A helical minibinder for ribonuclease VapC

A phenylalanine projects from a helix of our target, the ribonuclease VapC from Pseudomonadota, offering an aromatic ring for a partner to wrap around. Our binder is a helical miniprotein of 75 residues. Every structure and outcome here is a computer prediction, and none is a laboratory measurement.

The target sequence: MKYLLDTNAISHALKFPAGPVGRRLFEEDADALCTSIVVVAELRFGYMRRGSERLKRDVETLVGSLDILPWESPAEWKYAELRLALERAGTPIGQMDMLIAAHALALDAVVVTANEREFAQVPGLKVENWERD

The starting design: EEEEFEEEIERLEEEAVEAARYGDRDSAWELLLEFLELLKDNIDDEEANNRFFIKIIRIRKVRKEIKEEEEEEEE

The predicted pose of the binder on its target:
Amino acid sequence: MKYLLDTNAISHALKFPAGPVGRRLFEEDADALCTSIVVVAELRFGYMRRGSERLKRDVETLVGSLDILPWESPAEWKYAELRLALERAGTPIGQMDMLIAAHALALDAVVVTANEREFAQVPGLKVENWERD
Amino acid sequence: EEEEFEEEIERLEEEAVEAARYGDRDSAWELLLEFLELLKDNIDDEEANNRFFIKIIRIRKVRKEIKEEEEEEEE
């Protein structure tokens, strides 16, 4: 089972390393955890905006322990399909969330996120919220 | 005093790595929580959280190395 960590899951683990996301990071095999290059882009923007060297170090240390996967084919097919499905259902989600969802679908991975209500609207997407487990 | 703290910290760290080495993840996690509690009693919370986080990453690396060694031995 491959888990793709969303931005908020990574942020939670940094803020609360002894919390439930941190525990799952500790428990899961190294090759079971990944994140998207899209997620890393958001995290890097966040610490650059803050100007915090400590946050930069912490972000890079955590994401460096994960497989950072490129956003590539067939993610673009999954993106087009899920975007059309969400429009037809009248249930739009954020643009970055669509990119992350498409990435997870292309990898057949479970999205790990606190924003499970948004991601649950994507047909066929596996979603877990480790803050509730 | 300070040396006793550093010795206890090193002991907990070694025990957590050892528990992780033999696949006892629950024991390893509990030892890491004791490690964190001892750190927070002696240094500020932010530094304690950082050291705790670094140990999580190190233990993940140790587990990966052990798994790779076991796979080679089964050949």

That ring is target Phe26, and the binder surrounds it with Ala28, Trp29 and Leu32 from its second helix and Ile56 and Ile59 from its third. To one side, the target has an acidic stretch from Glu27 to Asp31. To the other lie its nonpolar Pro17 and Ala18, and a helix bearing Arg54, Arg57 and Asp58. Each variant makes substitutions in the best binder so far, which we call the incumbent.

We begin with Lys64Ser, on the third helix, which ranks about level with the start. Lysine rests against target Ala30, while the short serine finds no lasting partner, so that contact seems dispensable. Salt bridges appear elsewhere, to target Arg54 and Arg57, but the incumbent stays.

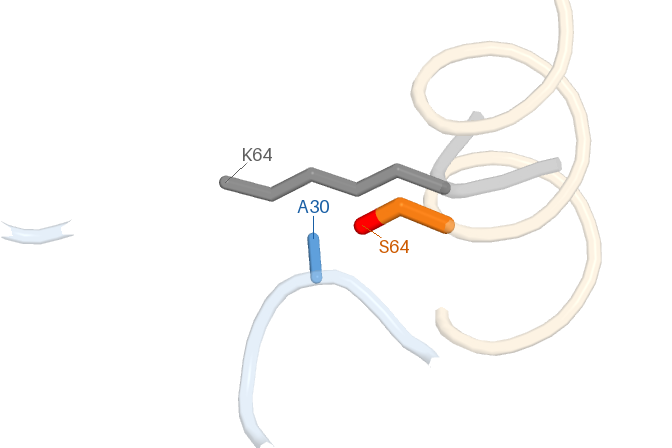
Lys64Ser beside target Ala30, with the old side chain gray, the new one orange and the target's residues blue. Throughout, dashed lines are the polar contacts of just the one model drawn; the text goes by what most predictions agree on, which may be fewer bonds.

Leu36Ile, Phe52Trp and Arg63Pro together come out far behind in the prediction. Binder Phe52 had covered target Pro17 and Ala18, Leu36 had grazed that alanine, and Arg63 had hydrogen-bonded to the backbone of target Phe26. Now the binder has no reliable placement. Proline may disrupt the helix and tryptophan may crowd the site, but we cannot separate their effects.

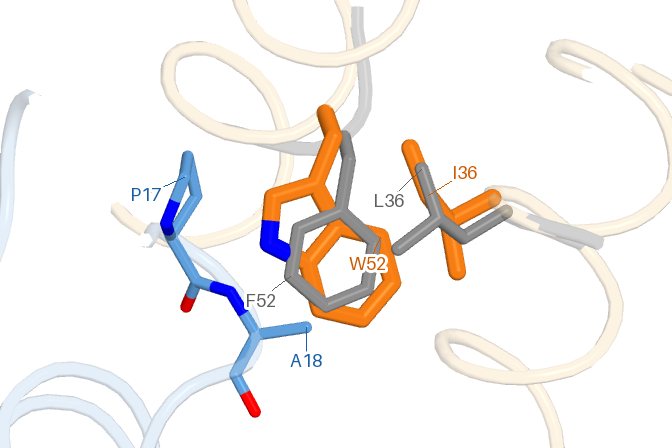
Phe52Trp and Leu36Ile with target Pro17 and Ala18.

The variant with Leu32Tyr, Phe52Leu and Arg60Phe ranks far lower, with no trustworthy complex to inspect. It enlarges a side chain touching target Phe26, shrinks one over target Pro17, and removes the arginine that hydrogen-bonds to the target backbone at Leu25 and Ser65. A phenyl ring cannot supply those bonds.

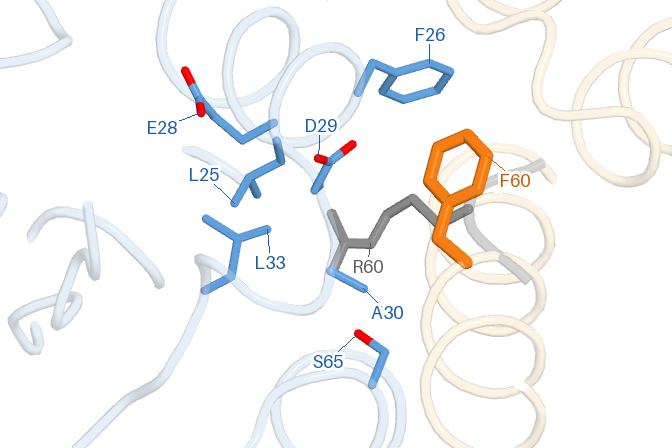
Arg60Phe among target Leu25, Phe26, Ala30 and Ser65.

Combining Phe52Leu, Ile59Val and Arg63Phe leaves the ranking essentially unchanged, and we keep the incumbent. Leucine still covers target Pro17 and Ala18, valine still reaches target Phe26, and the new phenylalanine packs against that residue in place of a backbone hydrogen bond. Since Phe52Leu is tolerated here, the previous loss more likely comes from its companions.

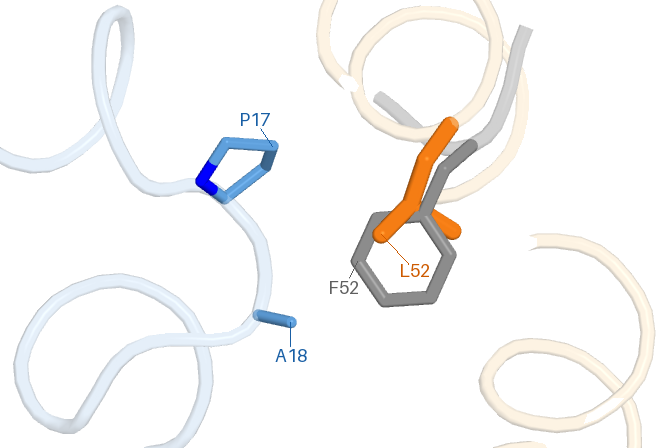
Phe52Leu beside target Pro17 and Ala18.

With Ala28Asp, Glu46Asp and Phe53Val, the design falls far behind. Its binding geometry is uncertain, so we reason from the old contacts. A charge arrives beside target Phe26, the acid paired with target Arg54 shortens, and the ring lying on target Leu14, Thr61 and Leu62 disappears. Any of these could hurt.

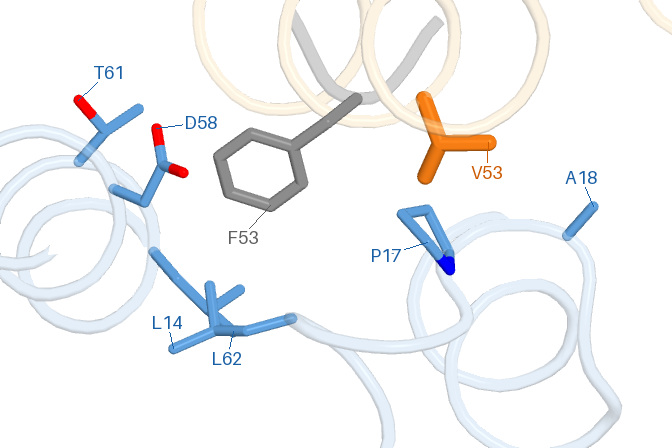
Phe53Val with target Leu14, Thr61 and Leu62.

Phe53Asn with Arg60Val ranks far lower. A small polar amide replaces the ring on the patch around target Leu14 and Leu62, and valine cannot reproduce the arginine's bonds to the target backbone. No convincing arrangement emerges, and either loss may contribute.

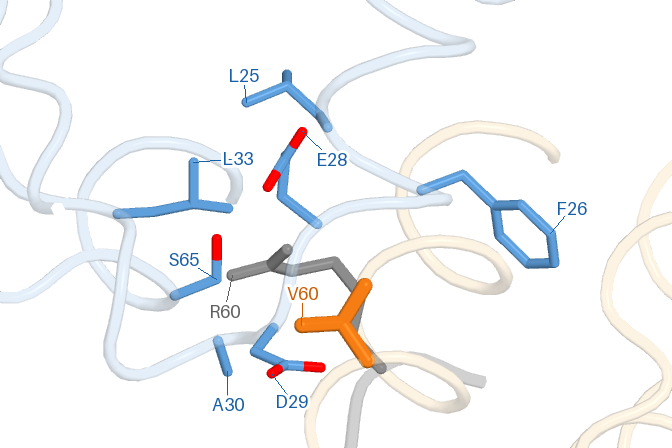
Arg60Val with target Leu25, Phe26, Ala30 and Ser65.

Next come Arg25Gln, Ala28Glu and Ile54Arg, which rank lower and leave the docking uncertain. Glutamine lacks the charge that paired binder Arg25 with target Asp29, while glutamate puts an acid where alanine touched target Phe26. Binder Ile54 had no persistent target contact. Both variants so far with an acid at position 28 fall behind, though neither tests it alone.

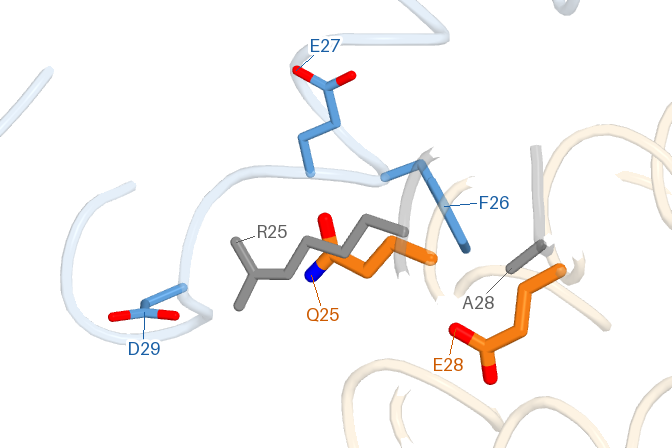
Arg25Gln and Ala28Glu near target Phe26, Glu27 and Asp29.

Asn49Trp, on its own, comes out behind. The asparagine, early in the third helix, sits against target Pro17, and with tryptophan the model cannot place the binder securely. The large indole is plausibly too bulky beside this target loop.

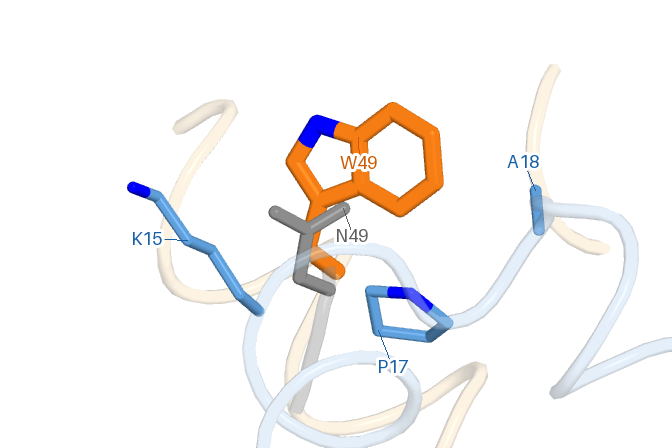
Asn49Trp beside target Lys15, Pro17 and Ala18.

Arg60Ile ranks lower as a single substitution. Arginine reaches the target backbone at Leu25 and Ser65 with a long side chain tipped with hydrogen-bond donors. Isoleucine has neither the reach nor the donors, which may be why no dependable complex is predicted.

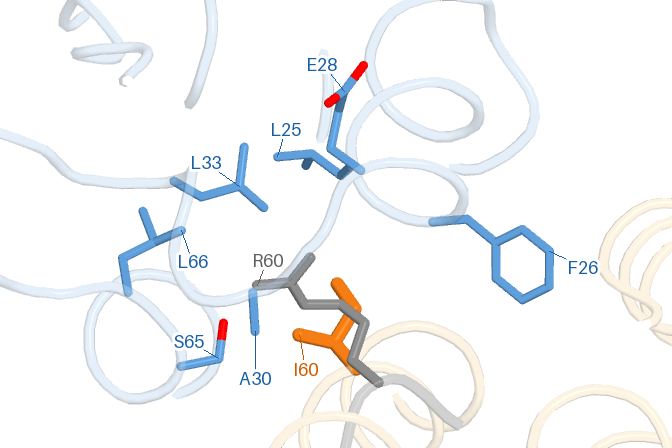
Arg60Ile among target Leu25, Phe26, Ser65 and Leu66.

Making Phe53Leu, Ile59Lys and Lys64Arg at once puts the design behind the incumbent, and its new contacts are too uncertain to read. Leucine offers less surface to target Leu14, Thr61 and Leu62, lysine brings a charge where isoleucine met target Phe26, and arginine keeps the positive charge beside target Ala30. Burying a lysine could be costly, but this variant cannot single it out.

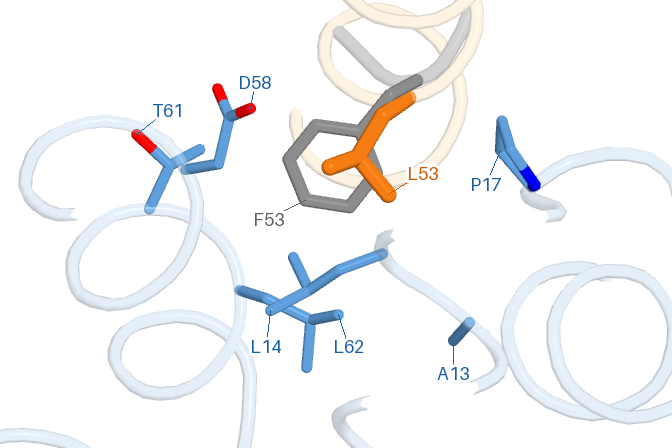
Phe53Leu with target Leu14, Pro17, Thr61 and Leu62.

Arg60Val, now by itself, also comes out behind. This time we can see new contacts: valine lies against target Phe26 and Ala30, without the backbone bonds, and binder Arg25 loses its salt bridge to target Asp29. Nonpolar packing apparently does not repay what is lost.

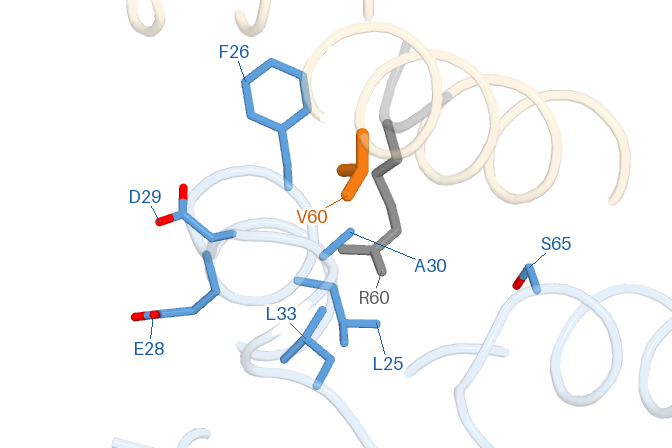
Arg60Val among target Leu25, Phe26, Asp29, Ala30 and Ser65.

Trp29Gln, Leu36Val and Arg60Trp rank far lower, and the binder's position becomes unclear. Binder Trp29 had spread across target Ala18, Gly22, Arg23 and Phe26, a surface glutamine is unlikely to cover. But binder Arg60 goes too, and position 36 shrinks, so we cannot blame one substitution.

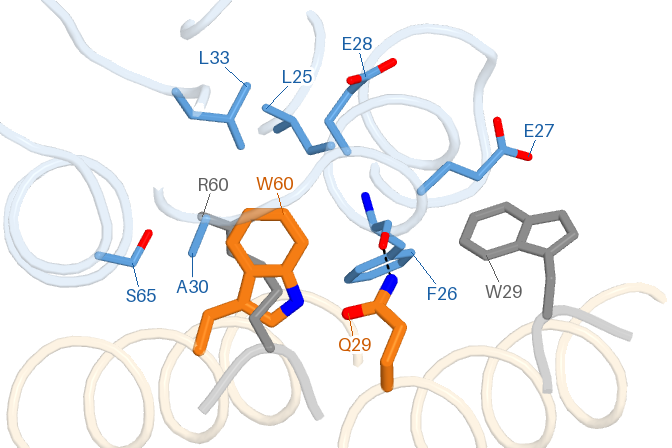
Arg60Trp and Trp29Gln with target Leu25, Phe26, Glu27 and Ser65.

The combination of Asn49Phe, Ile56Leu and Lys67Phe comes out far behind, with no well-defined complex. It sets another bulky ring by target Pro17, reshapes a side chain touching target Phe26, and removes the charge paired with target Asp31. Crowding at position 49 would fit the tryptophan result, though all three substitutions may contribute.

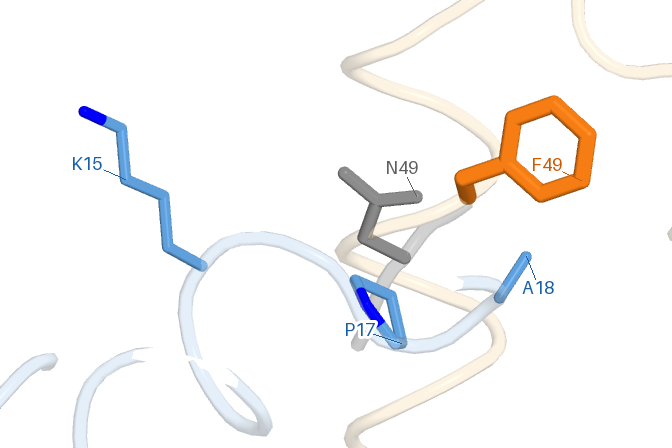
Asn49Phe beside target Lys15, Pro17 and Ala18.

Arg25Val, on the second helix, comes out ahead and becomes the incumbent. The arginine had bonded to the backbone of target Glu27 and paired with target Asp29; valine instead nestles against target Phe26 and Glu27. Meanwhile binder Arg63 takes over the salt bridge and gains bonds to the target backbone at Glu27 and Glu28. The likely benefit is more cover for the ring, with another arginine doing the polar work.

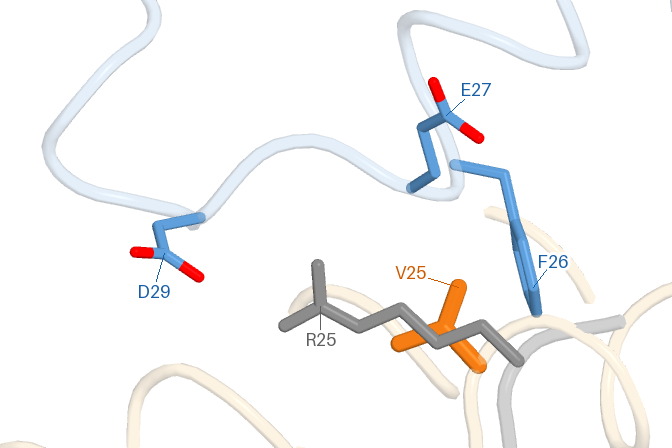
Arg25Val beside target Phe26, Glu27 and Asp29.

On that background, Leu32Asn with Asn49Gln ranks lower. Glutamine keeps the contact with target Pro17, but asparagine only brushes target Phe26, where leucine had packed. Binder Arg63 also loses its bond to target Glu28. Poorer nonpolar cover of the ring is a reasonable suspect, though it is not isolated.

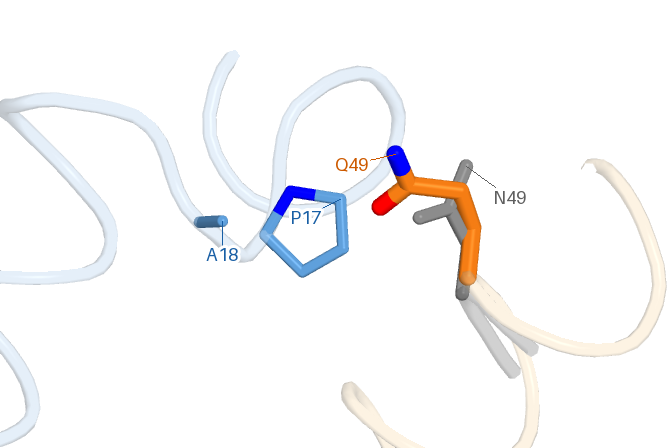
Asn49Gln beside target Pro17 and Ala18.

Arg60Met falls behind the incumbent. Methionine is long enough to keep touching target Leu25, but the backbone hydrogen bonds vanish, as does the salt bridge from binder Arg63 to target Asp29. Together with isoleucine and valine, this suggests that arginine's polar tip matters.

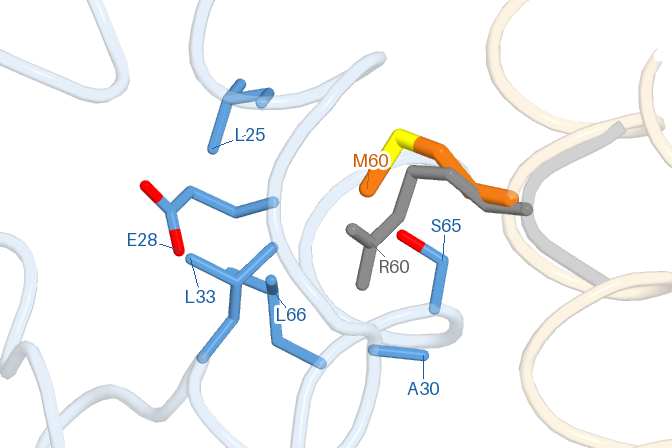
Arg60Met among target Leu25, Glu28 and Ser65.

Leu36Met, Asn50His and Phe53Ile rank higher, and all three are carried forward. Histidine keeps the hydrogen bond to target Asp58, adds one to target Arg57, and leans on that arginine and target Thr61. Isoleucine touches target Pro17 rather than the phenylalanine's patch around Leu14 and Leu62, while methionine only skims target Pro17 and Ala18. Binder Asp44 and Glu47 gain salt bridges to target Arg54 and Arg57, and binder Asn49 bonds to the backbone of target Lys15. This richer polar network may explain the gain, but the credit belongs to the set.

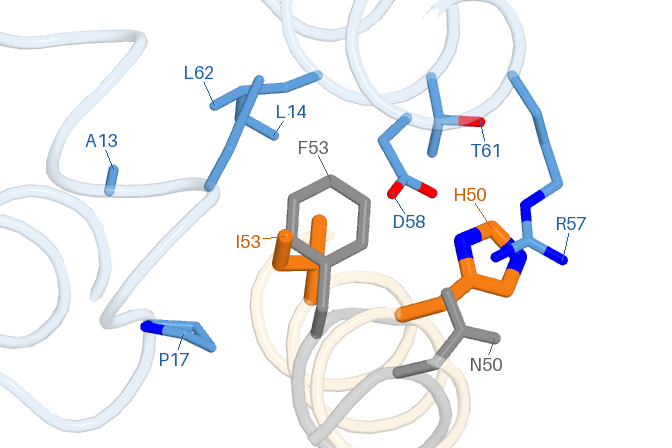
Phe53Ile and Asn50His with target Leu14, Pro17, Arg57, Asp58 and Thr61.

Ile56His with Ile57Val comes out ahead in the prediction, giving a new incumbent. Histidine retains the contact with target Phe26 and extends to target Gly22, whose lack of a side chain may leave room for a flat ring. Valine keeps target Thr61 and Ser65 and adds Leu62. Binder Leu33 and Met36 settle onto target Ala18, although some contacts go, including the salt bridge from binder Asp26 to target Arg23. The pair may let the helices fit more closely.

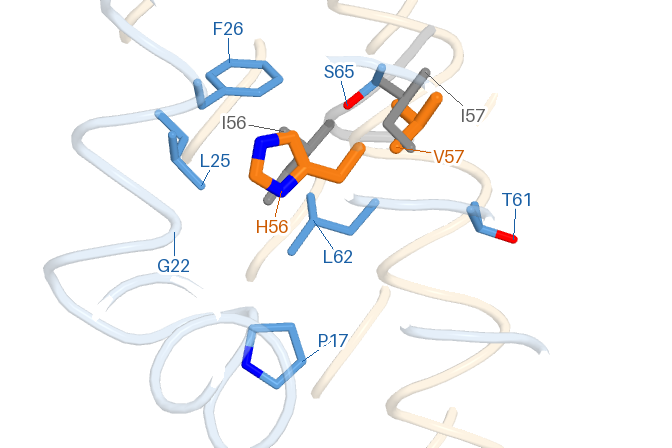
Ile57Val and Ile56His with target Gly22, Phe26, Thr61, Leu62 and Ser65.

Glu72Ala ranks about the same and is not kept. Near the end of the third helix, neither side chain holds a contact with the target. Binder His56 trades packing on target Gly22 for a bond to its backbone and a contact with target Leu25, to no evident advantage.

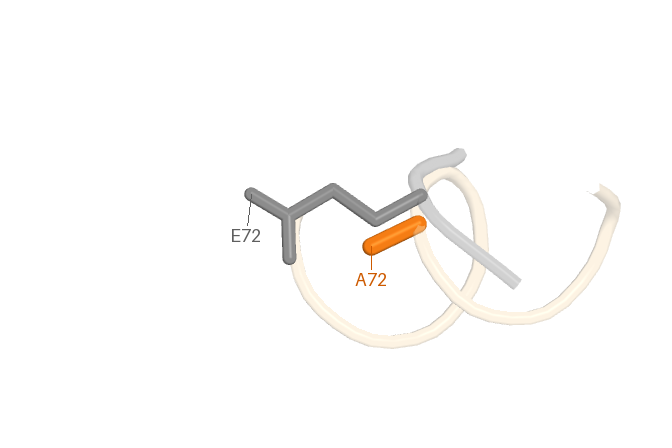
Glu72Ala, with no target residue near enough to be drawn.

The best design overall therefore carries Arg25Val, Leu36Met, Asn50His, Phe53Ile, Ile56His and Ile57Val. It ranks far higher than the start, and its interface is predicted with confidence.

Its sequence: EEEEFEEEIERLEEEAVEAARYGDVDSAWELLLEFMELLKDNIDDEEANHRFIIKHVRIRKVRKEIKEEEEEEEE

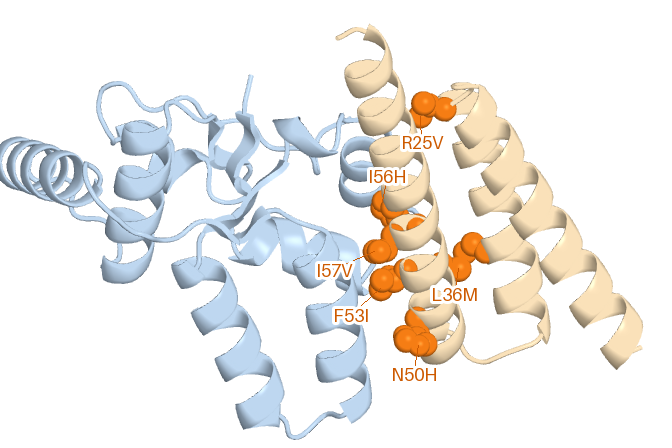
The whole final complex, with the target pale blue, the binder pale orange and the side chains that differ from the start as orange spheres.

So what does this target want? The predictions favor a largely nonpolar collar around target Phe26, built from binder Val25, Ala28, Trp29, Leu32 and Ile59 and joined by the ring of His56. They favor hydrophobic cover for target Pro17 and Ala18 from binder positions 33, 36 and 52. Isoleucine at 53 and valine at 57 suit the patch formed by target Leu14, Thr61 and Leu62.

Around this core, the predictions favor arginine at binder position 60 to reach the target backbone, a modest amide at 49, and histidine at 50 facing target Asp58. Charges are matched at the edges, with binder acids at 44, 46 and 47 opposite target Arg54 and Arg57, and binder Arg63 and Lys67 along the acidic stretch. The clearest things to avoid are a nonpolar replacement for Arg60 and tryptophan at 49. On the weaker evidence of combined substitutions, the predictions also discourage acids at 28, polar amides at 29, 32 or 53, lysine at 59, and proline within the third helix.